Researcher: The target is a DUF19 domain-containing protein from Araneus ventricosus.

Target sequence: MNFLFLCAVCFFAVVHSETPSADELKKYYSCWEYAFCQDASSAKKIESCINTLKPKELQSYFQYLKKNYYSFNSDSFSGKITEYCSYDNDKKHDVFDKIFDANFGFLKKAGDEGNEGTQSRTAKAINCEYNVFQNLQSQGKCQKES

Starting binder: DFRELLFAMVESGNRERFIKLFSEVSPEAAEKAEAAYSAYEAGDEDAFEDALADLIQALILEDNFDELMEKKFEEFLAQ

The two are predicted to dock like this:
């Protein structure tokens, strides 16, 4: 009985810990840049990952991003992509880092507030993006940084 | 948005057709489709949205994900 609870806790901890760290995700800058600036099909996959959040949750995320990390000039998703892809490489990398810091900050915020639904969907969105990056890397489209 | 397409398919009310579409892709996709439909029938919006996210994630690494989703929607409409 106590052993089964310990196994269940370990199982949930393993599932939760399978979401990569922010530092790990940030090694995939070239996959993010490739997806959004070079391959429309991959951009749609990342967008599908982001749409794991409910409409109101996604609105809250973009407000959180804007307030705490980075403010795009464009309001629409497609406008943000166009704006991002106009940046030079150093700025693209810096903004990428800020976006993923925002993603994990929002995940932590949802957890701290006891908002289990938003926390679960945010973690799923992040893991979805990670899987897309790993797949692009396996195809030789981009490379993980050291 | 693929979530909206999946929601429309579920709202049509044909459980067996919905699940069959994704059983042709993989056992995992079928399992997630069943979970989504069961949550929808229970009126559990959070479980429904979570299961749709799981279904999309089960499909997203398919080589022709965009084509796959369009094809499944067309198959669904064709009855």
């Amino acid at each position: 009985m106590n052993f089964l609870f310990l196994c269940a806790v370990c199982f949930f901890a393993v599932v939760h810990s399978e979401t990569p760290s922010a530092d790990e995700l940030k090694k995939y800058y070239s996959c993010w840049e490739y997806a959004f600036c070079q391959d429309a099909s991959s951009a749609k996959k990342i967008e599908s990952c982001i749409n794991t959040l409910k409409p109101k949750e996604l609105q809250s995320y973009f407000q959180y991003l804007k307030k705490n990390y980075y403010s795009f000039n464009s309001d629409s998703f497609s406008g943000k992509i166009t704006e991002y892809c106009s940046y030079d490489n150093d700025k693209k990398h810096d903004v990428f880092d800020k976006i993923f810091d925002a993603n994990f900050g929002f995940l932590k915020k949802a957890g701290d507030e006891g908002n289990e639904g938003t926390q679960s969907r945010t973690a799923k969105a992040i893991n979805c993006e990670y899987n897309v990056f790993q797949n692009l890397q396996s195809q030789g489209k981009c490379q993980k940084e050291s | 948005d693929f979530r909206e397409l999946l929601f429309a398919m579920v709202e049509s009310g044909n459980r067996e057709r919905f699940i069959k579409l994704f059983s042709e892709v993989s056992p995992e996709a079928a399992e997630k489709a069943e979970a989504a439909y069961s949550a929808y029938e229970a009126g559990d919006e959070d479980a429904f949205e979570d299961a749709l996210a799981d279904l999309i994630q089960a499909l997203i690494l398919e080589d022709n994900f965009d084509e796959l989703m369009e094809k499944k929607f067309e198959e669904f409409l064709a009855q």

Modeller: Every structure and binding effect here is computed rather than measured.

Researcher: What do I60D and D66E do to the binder?

Modeller: The design scores below the starting binder, which remains the parent. Binder I60 lies against target K45, C128 and V132, and binder D66 against target K44. The variant cannot be placed reliably, so its contacts are unknown. Burying a charge at 60 may be costly, though either mutation could be responsible.

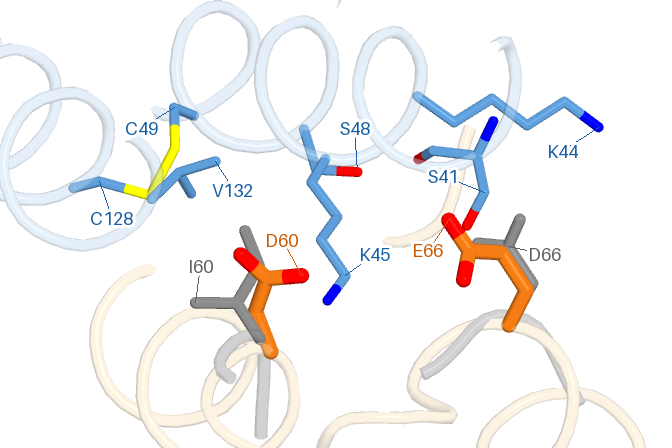
I60D and D66E overlaid on the parent's pose near target K44, K45, C128 and V132, with old side chains gray, new ones orange and target residues blue. In every panel, a dashed line is a polar contact in that particular model; the text counts only contacts that most of the models share.

Researcher: And D46E alone?

Modeller: The predicted effect is negative, so the parent stays. Binder D46 forms salt bridges with target K54 and R121. Glutamate keeps the charge and adds a methylene, yet the binder's placement becomes uncertain, leaving no contacts to explain why.

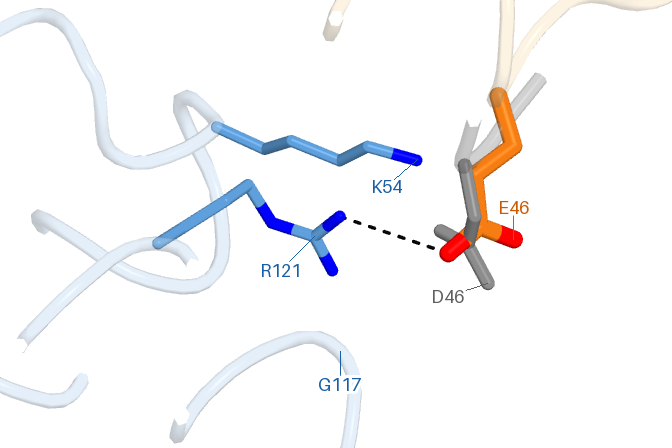
D46E beside target K54, G117 and R121.

Researcher: How about I60V with M69S?

Modeller: The modelled interaction gets stronger, and this becomes the parent. Binder V60 keeps isoleucine's contacts and adds target C49. Binder M69 had no steady partner, whereas S69 hydrogen-bonds to target K44. A snugger nonpolar fit, the new bond or both may outweigh binder L61 losing target V132 and N135.

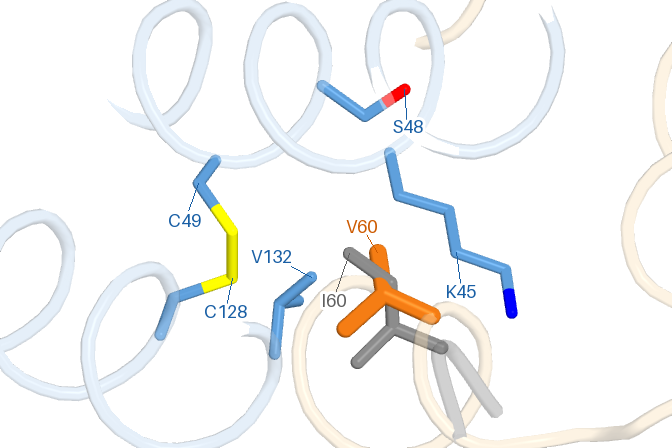
I60V among target K45, C49, C128 and V132.

Researcher: What happens with V60E and S69K?

Modeller: This is a far poorer predicted binder, and neither mutation is kept. It has no dependable pose, so I can only infer the cause. Glutamate would bring charge against target C49, C128 and V132, while lysine would replace the hydrogen bond to target K44 with a repelling positive charge.

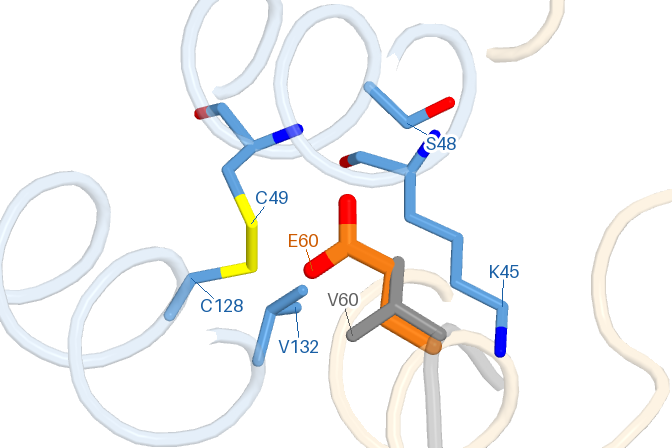
V60E overlaid on the parent's pose near target K45, C49, C128 and V132.

Researcher: What about D1N and E70D?

Modeller: They are predicted to improve binding, and both carry forward. Binder N1 rests against target N51, which D1 only grazed. Binder D70 keeps the salt bridge to target K44 without glutamate's additional packing, suggesting that charge matters more than length there. Their contributions cannot be separated.

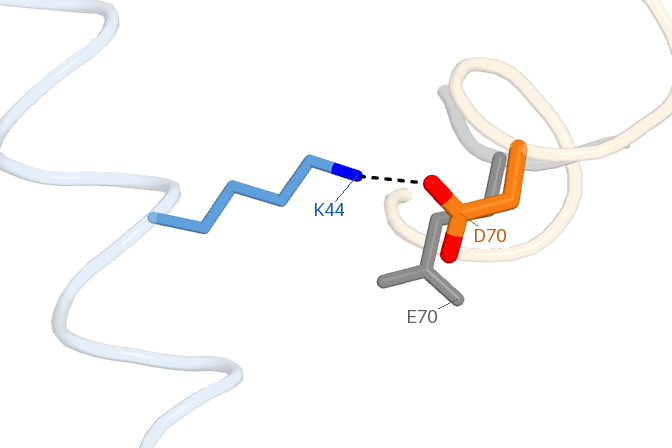
E70D beside target K44.

Researcher: And V60D with L61S?

Modeller: That design scores far below the parent and is dropped. Binder V60 occupies the target patch around C49, C128 and V132, and binder L61 leans on target N131. The variant's placement is unreliable, but swapping adjacent hydrophobic side chains for short polar ones probably strips away packing.

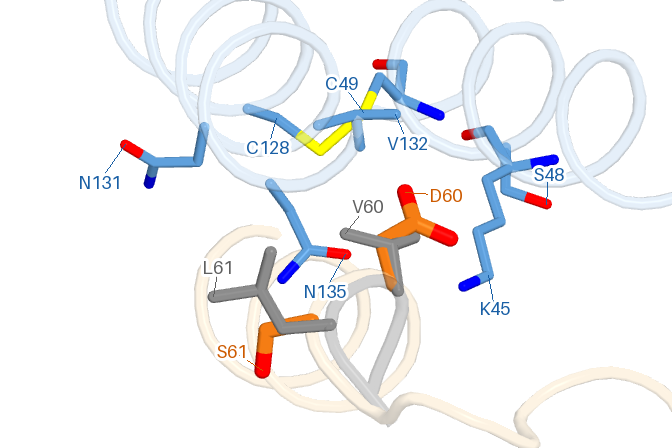
V60D and L61S overlaid on the parent's pose near target C49, C128, N131 and V132.

Researcher: What does Q57M do?

Modeller: Its predicted effect is positive, making this the new parent. Binder Q57 touched target C128, while M57 also spreads across target K124 and N127, and binder I56 gains contact with target T52. This mutation stands alone, so it earns the credit. Flexible, nonpolar methionine probably suits the cysteine and the lysine's hydrocarbon stem better than an amide does.

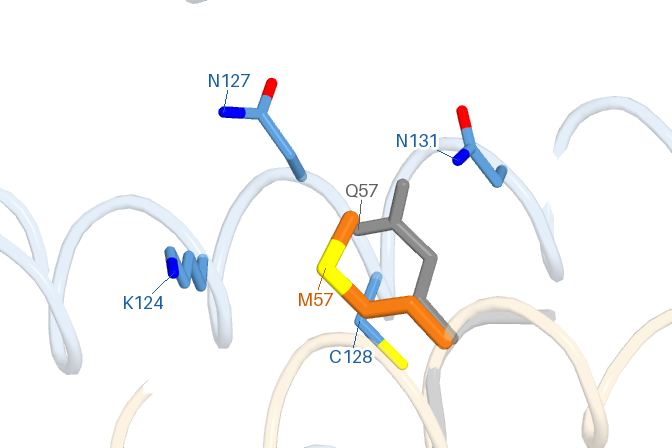
Q57M beside target K124, N127, C128 and N131.

Researcher: How do N1Y and L61Q fare?

Modeller: The modelled interaction gets weaker, and the parent stands. Binder Y1 loses asparagine's contact with target N51. Binder L61 lay against target N131 and N135, but Q61 merely brushes N131, and neighbouring V60 loses target V132. Packing thins at both sites, so either could explain it.

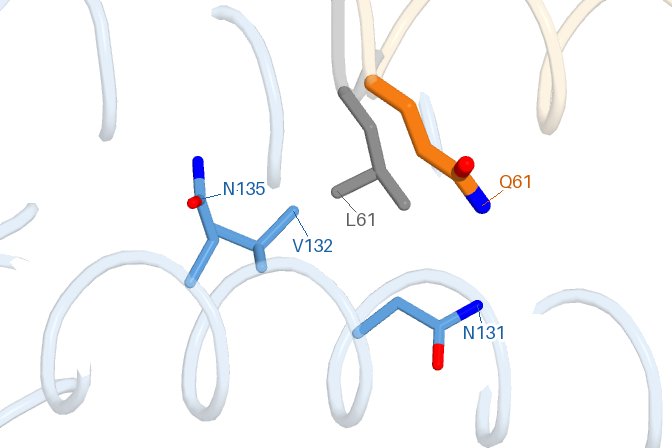
L61Q near target N131, V132 and N135.

Researcher: And D50M?

Modeller: It is predicted to impair binding, so D50 stays. That aspartate makes a salt bridge with target R121 and a backbone hydrogen bond to target K124. Methionine offers only packing against target S120 and K124, and binder D46 and E49 also lose R121. The arginine seems to need an acidic partner here.

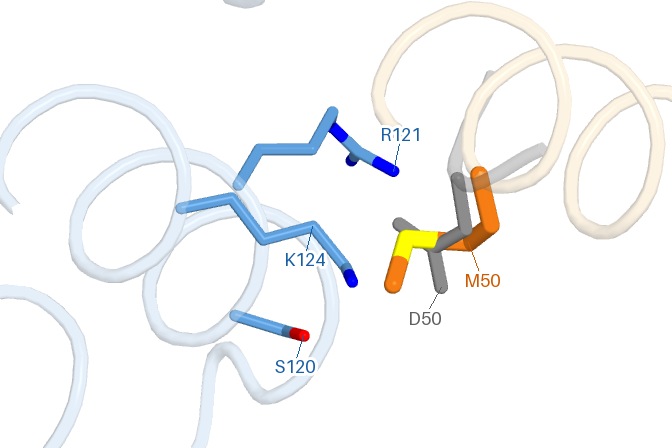
D50M beside target S120, R121 and K124.

Researcher: What comes of R3S with D66W?

Modeller: The predicted effect is strongly negative, and both are discarded. Binder S3 trades arginine's packing against target N51 for a hydrogen bond to its backbone. Binder W66 gives up aspartate's hydrogen bond to target S41 and covers target K44, K45 and S48. Meanwhile binder F65 loses target K44 and K45, and binder V60 loses target C49. The bulky indole may displace packing that matters more.

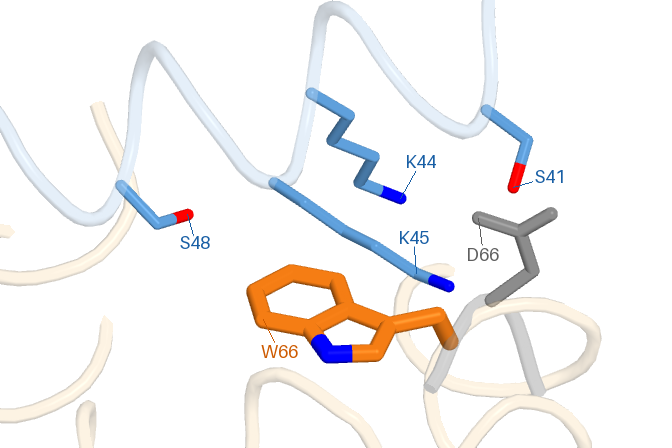
D66W near target S41, K44, K45 and S48.

Researcher: What about F2D together with D46E?

Modeller: This design scores above the parent and replaces it. Binder D2 hydrogen-bonds to target S48, where phenylalanine only packed. Binder E46 bridges to target K54 and R121, whereas D46 in this parent reached only R121. The extra length may help, but D46E alone scored below an earlier parent, so the gain may depend on F2D or the intervening mutations.

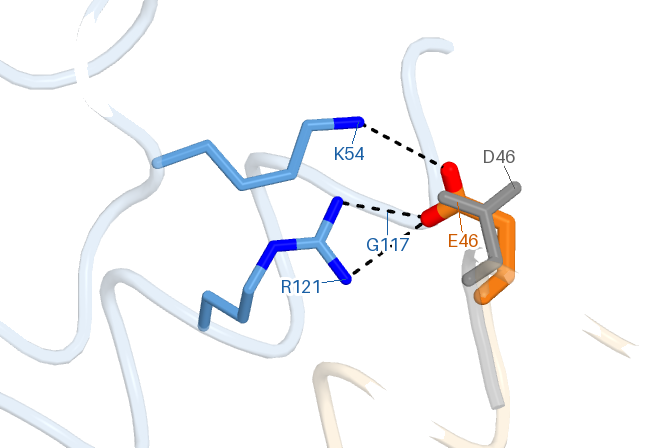
D46E with target K54, G117 and R121.

Researcher: And E46T with D66N?

Modeller: That makes a poorer predicted binder, so the parent is unchanged. Binder T46 loses the salt bridges to target K54 and R121 and only skims the arginine. Binder N66 keeps aspartate's contacts with target S41, while binder V60 loses its backbone hydrogen bond to target K45. The missing charge at 46 is the likelier cause, though it is not isolated.

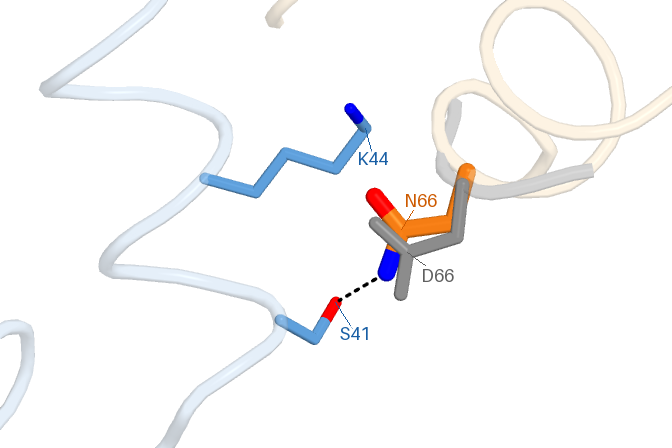
D66N beside target S41 and K44.

Researcher: How does N1S with V60I compare?

Modeller: It scores below the parent and is set aside. Binder S1 still touches target N51. Binder I60 keeps target K45 and C128 but lacks valine's contacts with C49 and V132 and its backbone hydrogen bond to K45. Together with the earlier I60V design, this suggests isoleucine is too large, although both comparisons involve a second mutation.

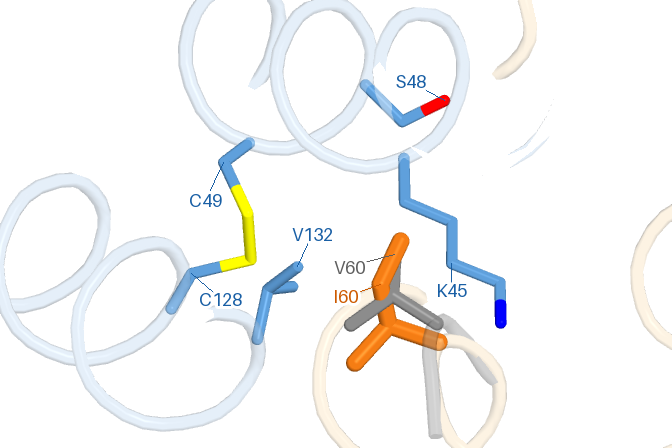
V60I among target K45, C49, C128 and V132.

Researcher: What do E45Y and I56H do?

Modeller: The modelled interaction gets much weaker, and neither is retained. Binder E45 lightly touched target K54, and tyrosine finds no lasting partner. Binder I56 spanned target S48 and T52, but histidine keeps only S48. Binder E49 and D50 also lose contacts around target S120, R121 and K124, so a poorly fitting ring may unsettle the binder helix carrying them.

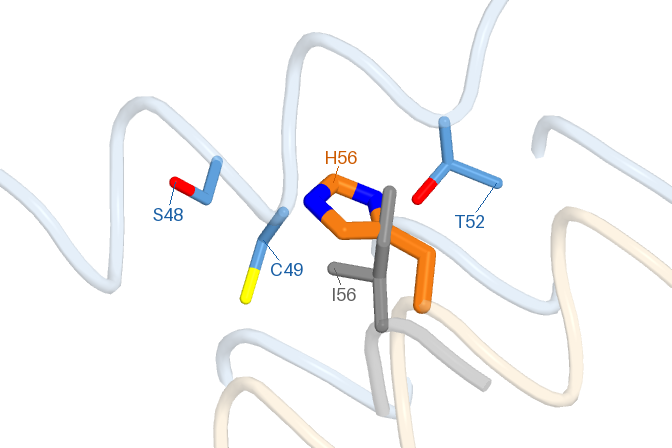
I56H near target S48, C49 and T52.

Researcher: And E49D with I56L?

Modeller: The pair is predicted to impair binding, so the parent holds. Binder D49 keeps its packing against target K54 and R121 and gains a salt bridge to K54, but binder E46 loses its own to that lysine. Binder L56 only grazes target S48, N51 and T52. The acids may simply trade a partner, while leucine's different branching may loosen the fit.

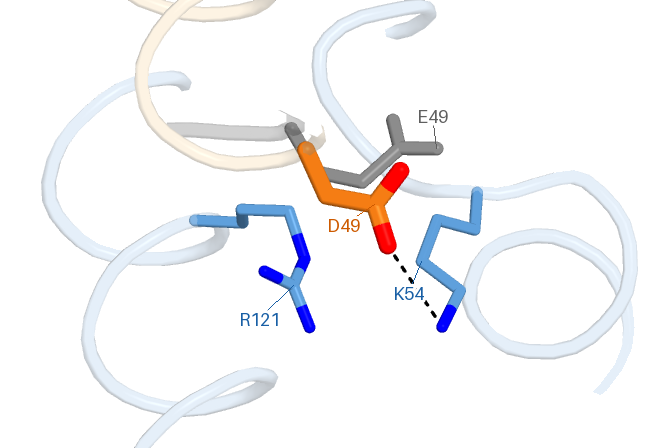
E49D beside target K54 and R121.

Researcher: What about I56Y and D70E?

Modeller: The design scores far below the parent and is not kept. Binder I56 sat against target S48 and T52, and binder D70 paired with target K44, but the variant has no trustworthy placement. Glutamate at 70 made that salt bridge earlier, so crowding by tyrosine is my main suspicion.

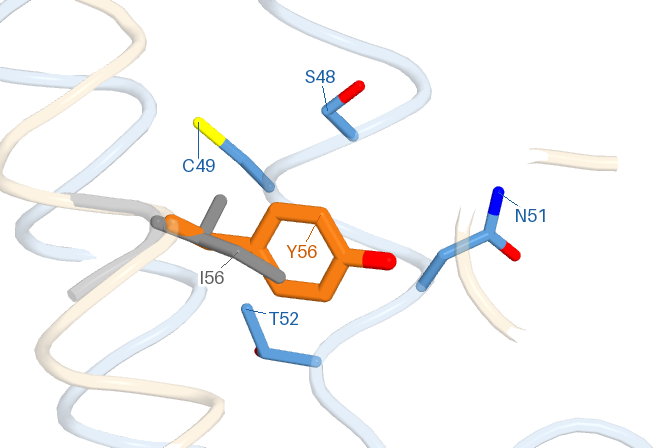
I56Y overlaid on the parent's pose near target S48, C49, N51 and T52.

Researcher: How do S12Q and A29L fare?

Modeller: They give a better predicted binder, and both are kept. Neither position steadily touches the target before or after. Binder V60 loses its backbone hydrogen bond to target K45, and binder F65 and D66 shed some packing, so the contacts do not explain the gain. An effect on the binder's own helices is possible.

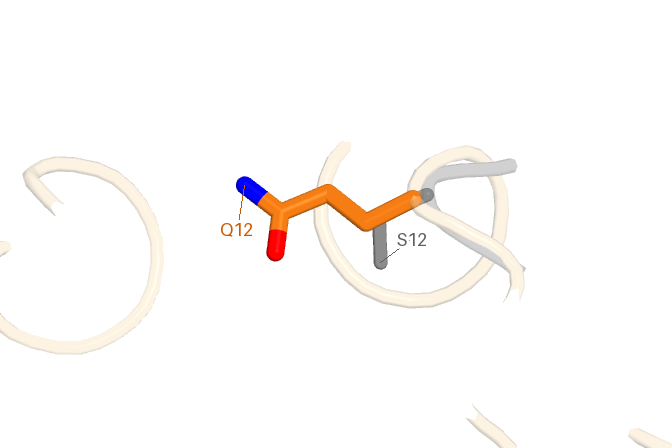
S12Q, with no target residue close enough to be drawn.

Researcher: Which design is best overall?

Modeller: That last one, which scores far above the start and has a confidently predicted interface. It carries D1N, F2D, S12Q, A29L, D46E, Q57M, I60V, M69S and E70D.

Final binder: NDRELLFAMVEQGNRERFIKLFSEVSPELAEKAEAAYSAYEAGDEEAFEDALADLIMALVLEDNFDELSDKKFEEFLAQ

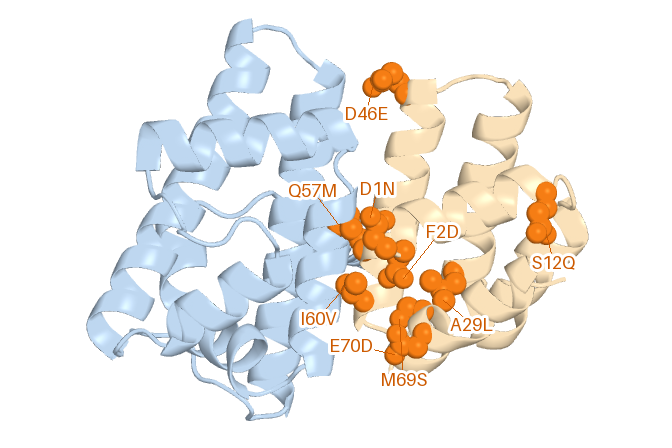
The final complex, with the target pale blue, the binder pale orange and side chains that differ from the start as orange spheres.

Researcher: So what does this target want from a binder?

Modeller: The predictions favor a binder helix with an acidic stretch followed by a nonpolar one. Binder E45, E46, D50 and D54 form salt bridges across target K54, R121 and K124. Further along, they favor isoleucine at 56 against target S48 and T52, methionine at 57 across target K124, N127 and C128, compact valine at 60 against target C49, C128 and V132, and leucine at 61 beside target N131 and N135.

On the next helix, binder F65 rests on target K44 and K45, while small polar or acidic side chains at 66, 69 and 70 engage target S41 and K44. Binder N1 and D2 meet target N51 and S48.

The predictions disfavor designs with charge at 60, polar replacements at 61, rings or altered branching at 56, great bulk at 66, or no acid at 46 or 50. Most of these lessons come from paired mutations, so the evidence is cleanest for methionine at 57 and aspartate at 50.